# Editing a nanobody against an alkyl hydroperoxide reductase

The target is an alkyl hydroperoxide reductase from Balneolaceae, possibly a single domain of the full protein. The binder is a 116-residue nanobody.

Target sequence: MKTFLVFVLILMFGITTPGDKILVNATADQIVEKIAEFKNEKPVLVNFWATWCAPCIEEFPFLMKLNKEYEGQFKLIFVSGDFEEAREDAVAFLKKQGVDFETYFKVGKDNDFITTISNEWTGALPFTIVYNKKGEVSAAWEGKAEFETFESELLNVINED

Starting nanobody: QVQLVESGGGLVRTGGSLRLSCAASGSDLSDYAFKWYRQAPGLQREWIATILNSDYEYYASSVEGRFTGSRENEETVYLYLNNLEPEDTAVYYCEVRDRYGRLSYWGQGTQVTVSS

The two are predicted to dock like this:
């Protein structure tokens, strides 16, 4: 009788869908750790965005195009700066954009987060950082970019060897 | 300093329609996305729509297919509420947020009441 309940709990624990992982809470330190996972493997491009940020939304398709065209040659990381009441908004946007990989939802105090990520970042969105294969910052900028800018900065770190 | 005013709420029967508007005044709003939220009595505020322009409009699953937004210009958005049901009864708010995410601007809200 009680053995049957244990099996049900195990099955329910295994039924959780991958969709619950599209937007995962992360501190700045956890983002830095995620970037470091690719050190000596591939370059990383990190994009900080939010659903209230019109230029973030406007450039997002360029990043999706970049990810498709350079699949396997770099890691794309998205970090949302939205507040909790906009979590569903952020998830809906990511799905509409065709994102099918884990992305992050910023947690922690804004000033601590910003300074941990970059001393040159004012906190304005969008913000993009490109890391080379050694985990070093190659480029960082605030503001909307065109596809050609994203591509040029990415090729710099792909071709660096 | 941005000020937002929602309007167009009212009492409608189940299956009815309303058009809400959000009028903004203040600084240049071209880089702002307008969001619609609603709050029923005793419930948490619920995100329902984000409207940047005709290419970037998306909706909560609870209203998708029934609600449609449009941006008239940098200062005005509309939300068309169709096939309204009693559970859509709420105060509807619009919101914008500055480029740093530190200041949010909200309207006073407009009441939508859907009777059976």
């Amino acid at each position: 009788m009680k053995t049957f309940l244990v099996f049900v709990l195990i099955l329910m624990f295994g039924i959780t869908t991958p969709g619950d992982k599209i937007l995962v809470n992360a501190t700045a330190d956890q983002i830095v750790e995620k970037i470091a996972e690719f050190k000596n493997e591939k370059p990383v491009l990190v994009n900080f965005w939010a659903t209230w940020c019109a230029p973030c939304i406007e450039e997002f398709p360029f990043l999706m195009k970049l990810n498709k065209e350079y699949e396997g040659q770099f890691k794309l990381i998205f970090v949302s700066g939205d507040f909790e009441e906009a979590r569903e908004d952020a998830v809906a946007f990511l799905k509409k954009q065709g994102v099918d990989f884990e992305t992050y939802f910023k947690v922690g105090k804004d000033n601590d987060f910003i300074t941990t990520i970059s001393n040159e970042w004012t906190g304005a969105l969008p913000f993009t950082i490109v890391y080379n294969k050694k985990g070093e910052v190659s480029a960082a900028w605030e503001g909307k970019a065109e596809f050609e800018t994203f591509e040029s900065e990415l090729l710099n770190v792909i071709n660096e060897d | 300093q941005v000020q937002l005013v929602e309007s167009g709420g009212g009492l409608v029967r189940t299956g009815g329609s309303l058009r809400l508007s959000c009028a903004a005044s203040g600084s240049d709003l071209s880089d702002y996305a307008f969001k619609w939220y609603r709050q029923a009595p005793g419930l948490q505020r619920e995100w329902i729509a984000t409207i940047l322009n005709s290419d970037y409009e998306y909706y909560a699953s609870s209203v998708e297919g029934r609600f449609t937004g449009s941006r008239e210009n940098e200062e005005t958005v509309y939300l068309y509420l169709n096939n309204l049901e009693p559970e859509d009864t709420a105060v509807y708010y619009c919101e914008v947020r500055d480029r740093y995410g530190r200041l949010s601007y909200w309207g006073q809200g407009t009441q939508v009441t859907v009777s059976s």

The site on the target combines loop residues (T51 to C53, D82, F83, E85 and A86) with two helical stretches, A54 to P61 and E88 to Q97. Numbering is sequential along each chain and follows no antibody scheme. Nothing here is measured: the structures and all effects on binding are computed predictions.

Each candidate is made from the running best, initially the starting nanobody, and compared with it. Edits always refer to the binder.

## E57W+Y100K+R102P

With E57W+Y100K+R102P, predicted binding is much weaker. The binder's E57 in CDR2 originally grazes target K96, while in CDR3, Y100 rests against target A124 and R102 brushes target N111, I114 and T122. The candidate cannot be placed reliably, so there are no new contacts to read. Added bulk, a new charge and a backbone-restricting proline arrive together, and none can be singled out.

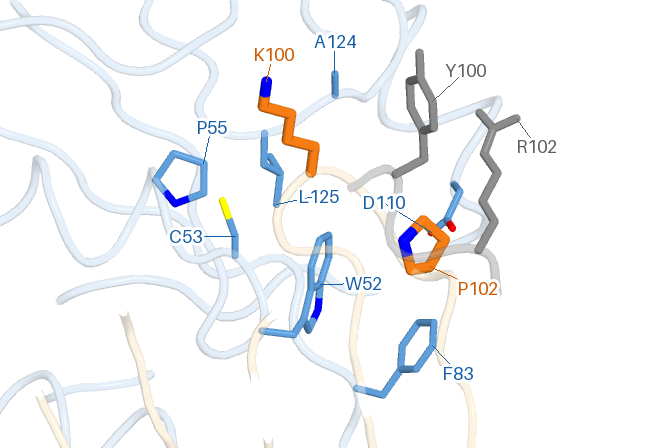
Y100K+R102P overlaid on the earlier pose near target W52, F83 and A124, with old side chains gray, new ones orange and target residues blue. Each close-up shows one of several predicted models, with close polar atoms joined by dashes; only those that persist from model to model count as bonds in the text.

## K35Q+R97Y

K35Q+R97Y has a strongly negative predicted effect. The binder's K35 in CDR1 hydrogen-bonds to target T51 and forms salt bridges with target D82 and D89. Its R97 in CDR3 lies against target W52 and F83 and pairs with target E85. Both replacements are neutral, and no dependable pose emerges. Removing positive charge opposite an acidic patch is a plausible cause, though the edits' shares are unknown.

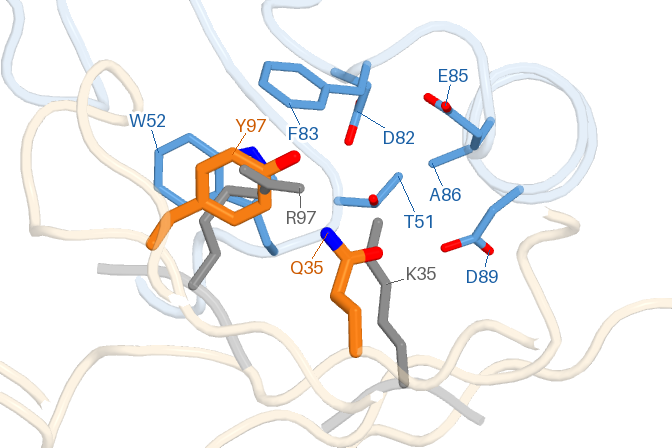
K35Q+R97Y with target T51, W52, D82, E85 and D89.

## T50F+E57R

Predicted affinity is far lower for T50F+E57R. The binder's T50 in CDR2 hydrogen-bonds to target D89, which phenylalanine's much larger, nonpolar side chain cannot do. E57R also reverses a charge close to target K96. Either could be unfavorable, but the model finds no convincing arrangement of the complex to inspect.

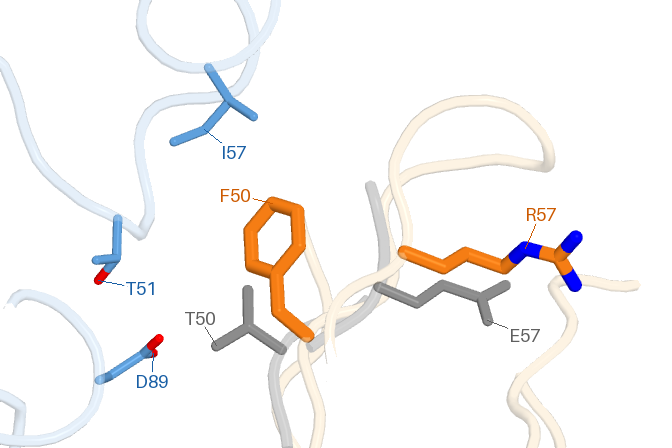
T50F+E57R with target T51, I57 and D89.

## L52I+R97N+D98E

L52I+R97N+D98E also makes predicted binding much weaker. Beforehand, the binder's L52 in CDR2 meets target A54, I57 and E58, and its D98 in CDR3 just reaches target W52. Those two edits are conservative, whereas R97N gives up the charge and reach used to pair with target E85. That is a chemical suspicion only, since the edits come together and the resulting pose is uncertain.

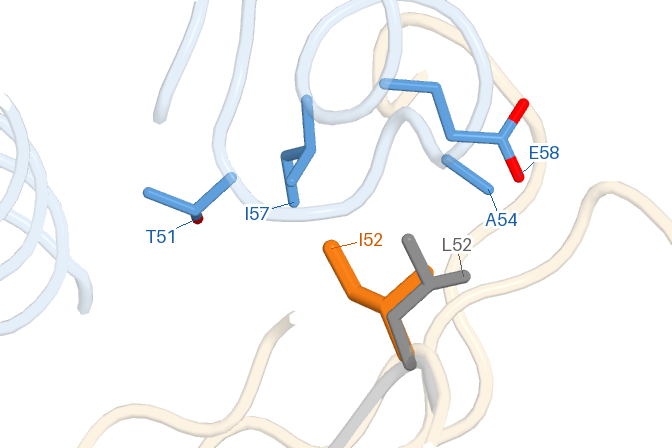
L52I overlaid on the earlier pose, with target A54, I57 and E58.

## R99F+Y100L

The predicted effect of R99F+Y100L is negative. The binder's R99 in CDR3 only skims target W52, A124 and L125, while the new F99 sits against that tryptophan. L100 trades the tyrosine's contact with target A124 for a patch including target I114, W121 and L125. These contacts belong to a different pose, however, so the hydrophobic pair cannot be read as adding to the original interface.

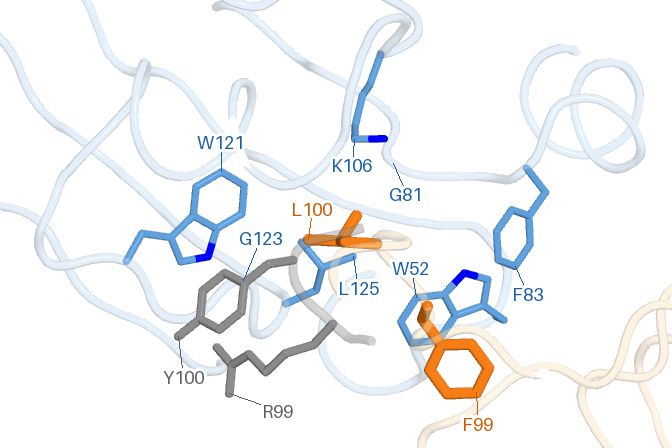
R99F+Y100L with the old binder overlaid on the new pose, near target W52, W121 and L125.

## R97I

R97I alone lowers predicted affinity. Isoleucine keeps contact with target W52 but loses target F83 and the salt bridge to target E85. The pose shifts: the binder's L52 gains target W52, while its K35 stops leaning on target T51 and W52 and its Y56 leaves target P61. In this design, arginine seems to help hold the binder in position. The starting nanobody remains the running best.

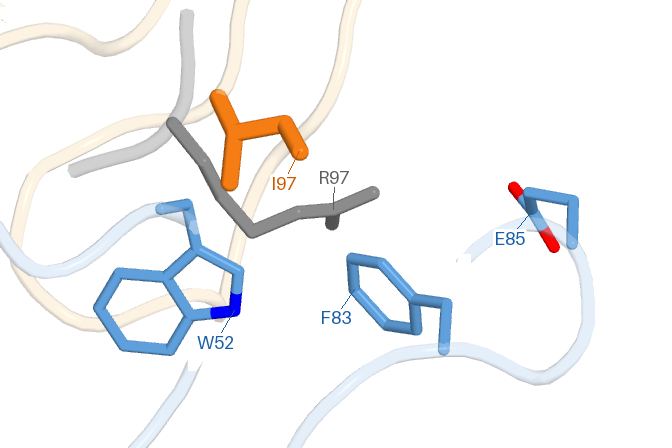
R97I with target W52, F83 and E85.

## Y56F

Y56F makes predicted binding much stronger. Both rings at this CDR2 position lie against target I57, E58 and P61, so the contacts do not explain the gain. The only chemical difference is the hydroxyl, which may be costly to bury against a largely nonpolar helical surface. This candidate becomes the running best.

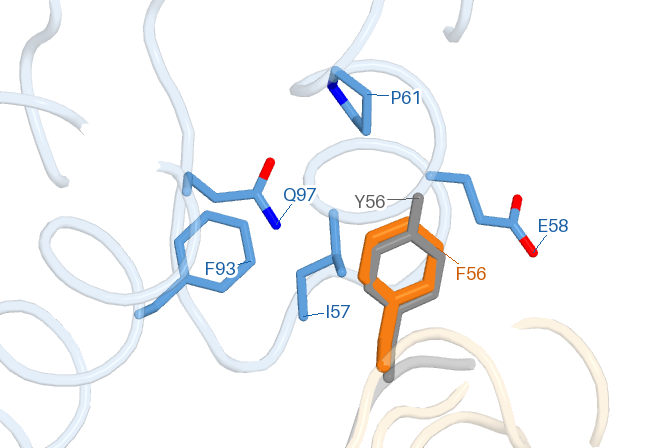
Y56F with target I57, E58 and P61.

## L52I+Y59N+Y100T

Predicted affinity rises with L52I+Y59N+Y100T. The binder's I52 keeps target A54 and I57 but releases target E58. Its N59 in CDR2 has no persistent contact where tyrosine grazed target A92, and its T100 meets target G123 and A124 just as Y100 does in the running best. The binder's framework Y37 also gains contact with target E85. No single edit can take the credit, and all three are carried forward.

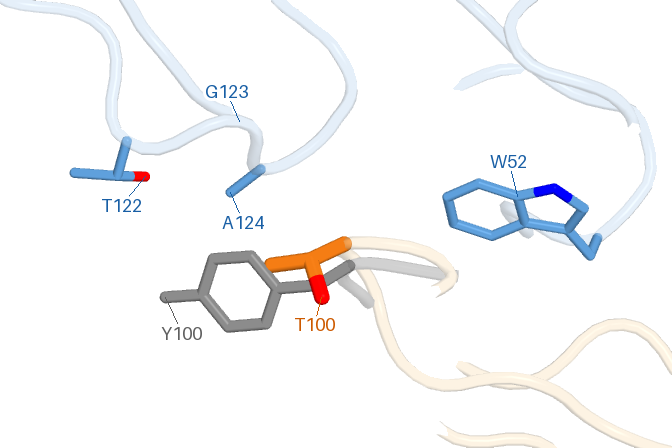
Y100T with target W52, G123 and A124.

## K35R+R99Y

For K35R+R99Y, predicted binding is far weaker. The binder's R35 keeps the hydrogen bond to target T51 and the salt bridge to target D89, but loses target D82 and the close fit against target T51 and W52. Its Y99 merely brushes target W52, giving up R99's contact with target A124 and backbone hydrogen bond to target L125. The binder's Y37 and T100 lose their contacts too. Charge at position 35 is preserved, so side-chain shape there or the change in CDR3 may be responsible.

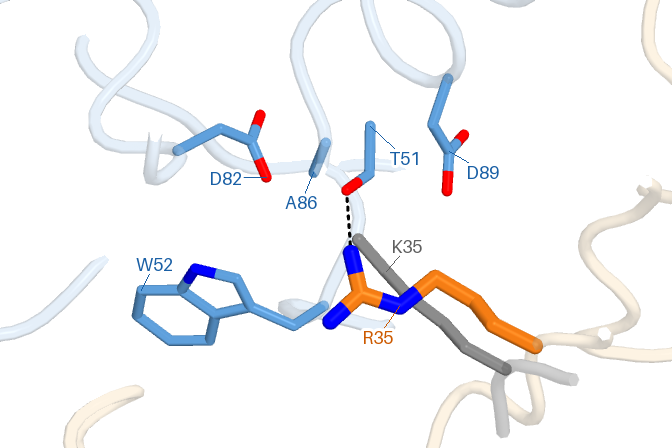
K35R with target T51, W52, D82 and D89.

## T50I+Y58V+T100I

T50I+Y58V+T100I sharply lowers predicted affinity. In the running best, the binder's T50 and Y58 in CDR2 both hydrogen-bond to target D89, and the tyrosine also covers target A92, F93 and K96. The edits remove both hydroxyls and the ring, and make the residue beside target G123 and A124 more hydrophobic. No trustworthy pose remains. Depriving the aspartate of partners is a reasonable but untested explanation.

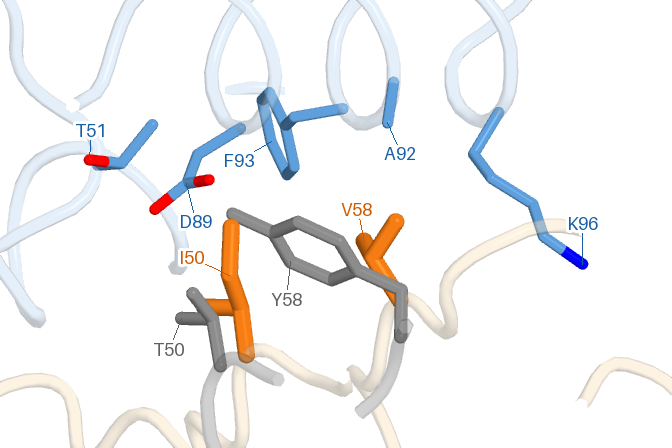
T50I+Y58V with target D89, A92, F93 and K96.

## Y32I+I52R+D98E

The predicted effect of Y32I+I52R+D98E is strongly negative. The binder's Y32 in CDR1 and D98 have only glancing contacts, with target A54 and W52 respectively. I52R puts a long, charged side chain where isoleucine fits against target A54 and I57. That looks the poorest match, although the candidate cannot be docked with confidence and the other edits may contribute.

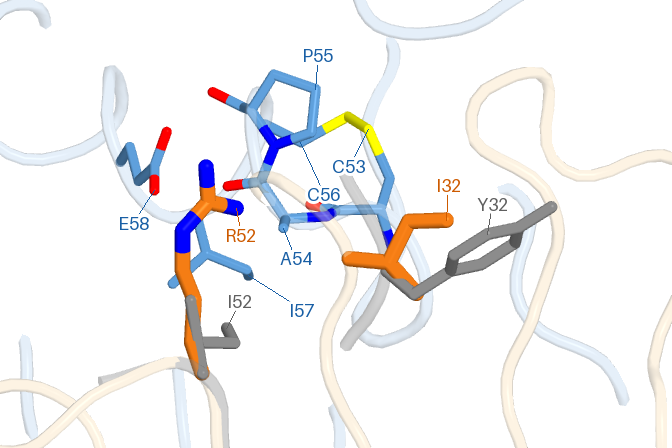
Y32I+I52R overlaid on the earlier pose, with target A54, P55, I57 and E58.

## Y32F+G101V

Y32F+G101V weakens predicted binding greatly. The binder's F32 remains peripheral, and its V101 in CDR3 presses against target W52, which glycine only approached. The binder's D31 gains target P55 and its A33 gains a backbone hydrogen bond to target W52. Meanwhile it loses the contacts of Y37 with target E85, R99 with target L125, and T100 with target G123. Valine may restrict a loop shape that glycine allows, but that edit is not isolated.

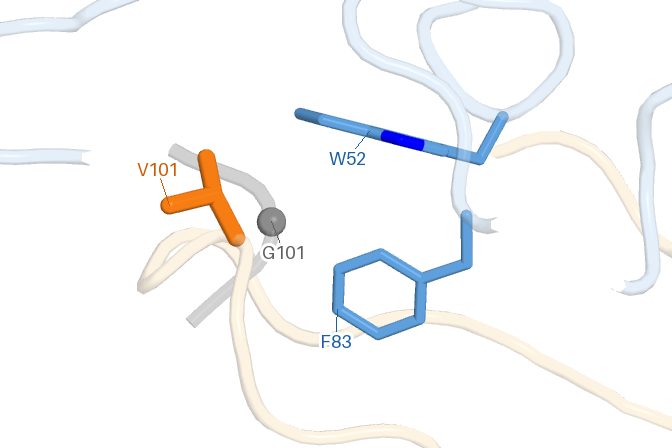
G101V with target W52 and F83.

## R99Y

R99Y alone leaves predicted affinity essentially unchanged. Tyrosine only skims target W52 and L125, the backbone hydrogen bond disappears, and the binder's T100 leaves target G123 and A124. These contacts therefore appear dispensable. The result also points to K35R, alone or in combination, as the source of the large loss with K35R+R99Y. The running best keeps R99.

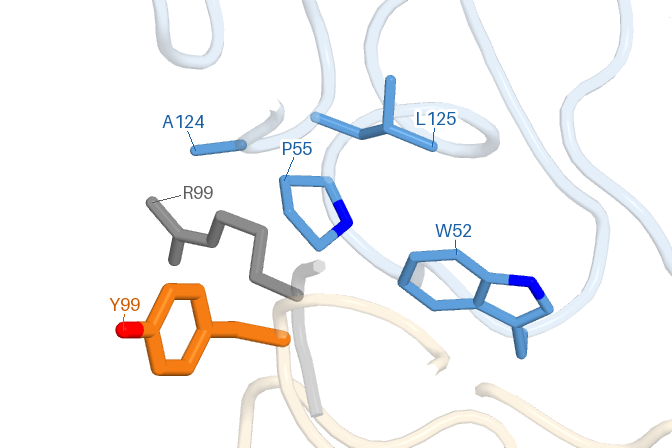
R99Y with target W52, A124 and L125.

## A33V+Y58W

Predicted binding is stronger with A33V+Y58W. The binder's V33 in CDR1 keeps alanine's contact with target W52 and adds target A54. Its W58 retains target D89, A92 and F93, releases target K96, and extends to target T51 and I57. It hydrogen-bonds to the aspartate's backbone as well as its side chain, and the binder's E57 gains a backbone hydrogen bond to target K96.

Fuller packing may outweigh what is lost: the binder's K35 no longer pairs with target D82, R99 loses its bond to target L125, and T100 leaves target G123. The two edits are not separated, and both enter the running best.

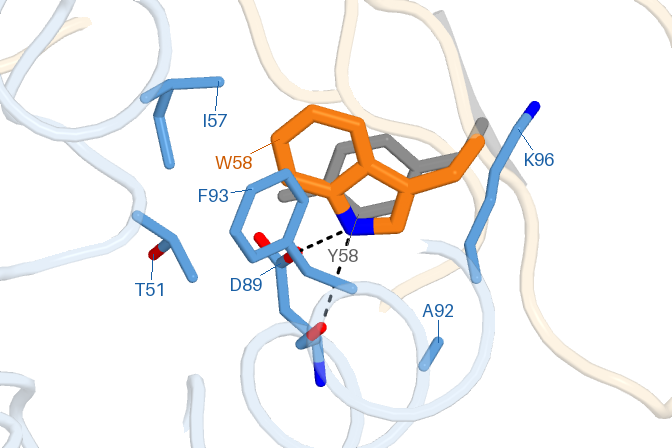
Y58W with target T51, I57, D89, A92 and F93.

## D31K+F56G

D31K+F56G has a negative predicted effect. Binder position 31 in CDR1 grazes target A54 with either side chain, whereas G56 gives up all of the ring's contact with target I57, E58 and P61. The binder's W58 also moves toward target K96 and stops lying against target T51 and D89. Losing the ring is the likelier cause, perhaps because it also supports the nearby tryptophan.

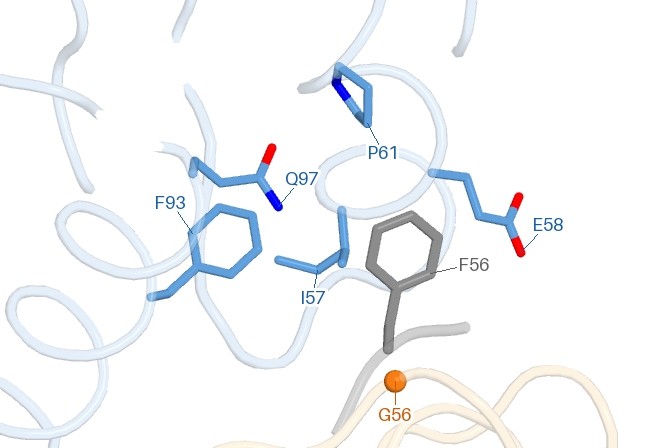
F56G with target I57, E58 and P61.

## R97I+R99P

With R97I+R99P, predicted binding holds about steady. The binder's I97 again keeps target W52 while losing target F83 and E85, and its P99 brushes target W52 much as arginine does. R97I was costly in the starting nanobody, so either the edited interface relies less on that arginine or proline compensates. The contacts do not distinguish these possibilities, and neither edit is kept.

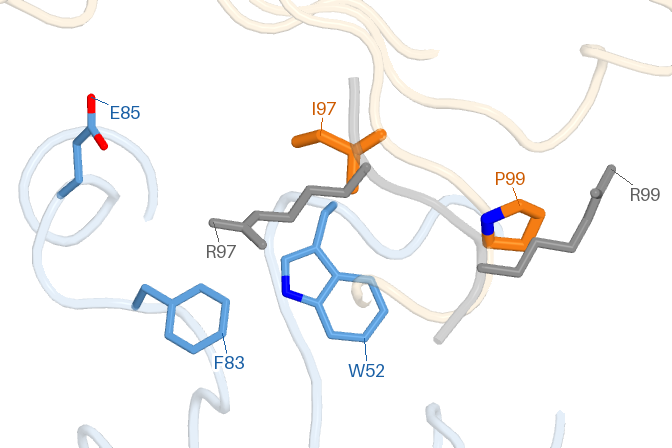
R97I+R99P with target W52, F83 and E85.

## The resulting design

The best design overall carries A33V+L52I+Y56F+Y58W+Y59N+Y100T. Its interface is modelled with confidence, and its predicted affinity is far higher than the starting nanobody's.

Final nanobody: QVQLVESGGGLVRTGGSLRLSCAASGSDLSDYVFKWYRQAPGLQREWIATIINSDFEWNASSVEGRFTGSRENEETVYLYLNNLEPEDTAVYYCEVRDRTGRLSYWGQGTQVTVSS

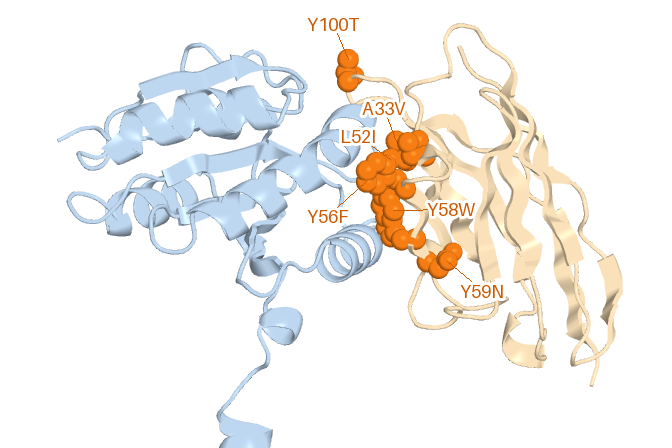
The whole final complex, with the target pale blue, the binder pale orange and side chains that differ from the start as orange spheres.

## What this target wants

The predictions favor nonpolar cover for the target's surface from W52 to P61. Phenylalanine at binder position 56 has the clearest support, from a single edit. Valine at 33, isoleucine at 52 and tryptophan at 58 fit the same picture, though each arrives with other edits.

They also favor polar partners for the target's acidic residues. Target D89 takes a salt bridge from the binder's K35 and hydrogen bonds from its W47, T50 and W58. Target E85 pairs with the binder's R45 and R97, although the need for R97 depends on context. Binder positions 99 and 100 appear more tolerant.

The modelled results argue against replacing the binder's K35, even with arginine. More tentatively, since these edits come only in combinations, avoid nonpolar side chains at binder position 50, a charge at 52, loss of the ring at 56 or 58, and a branched residue in place of G101.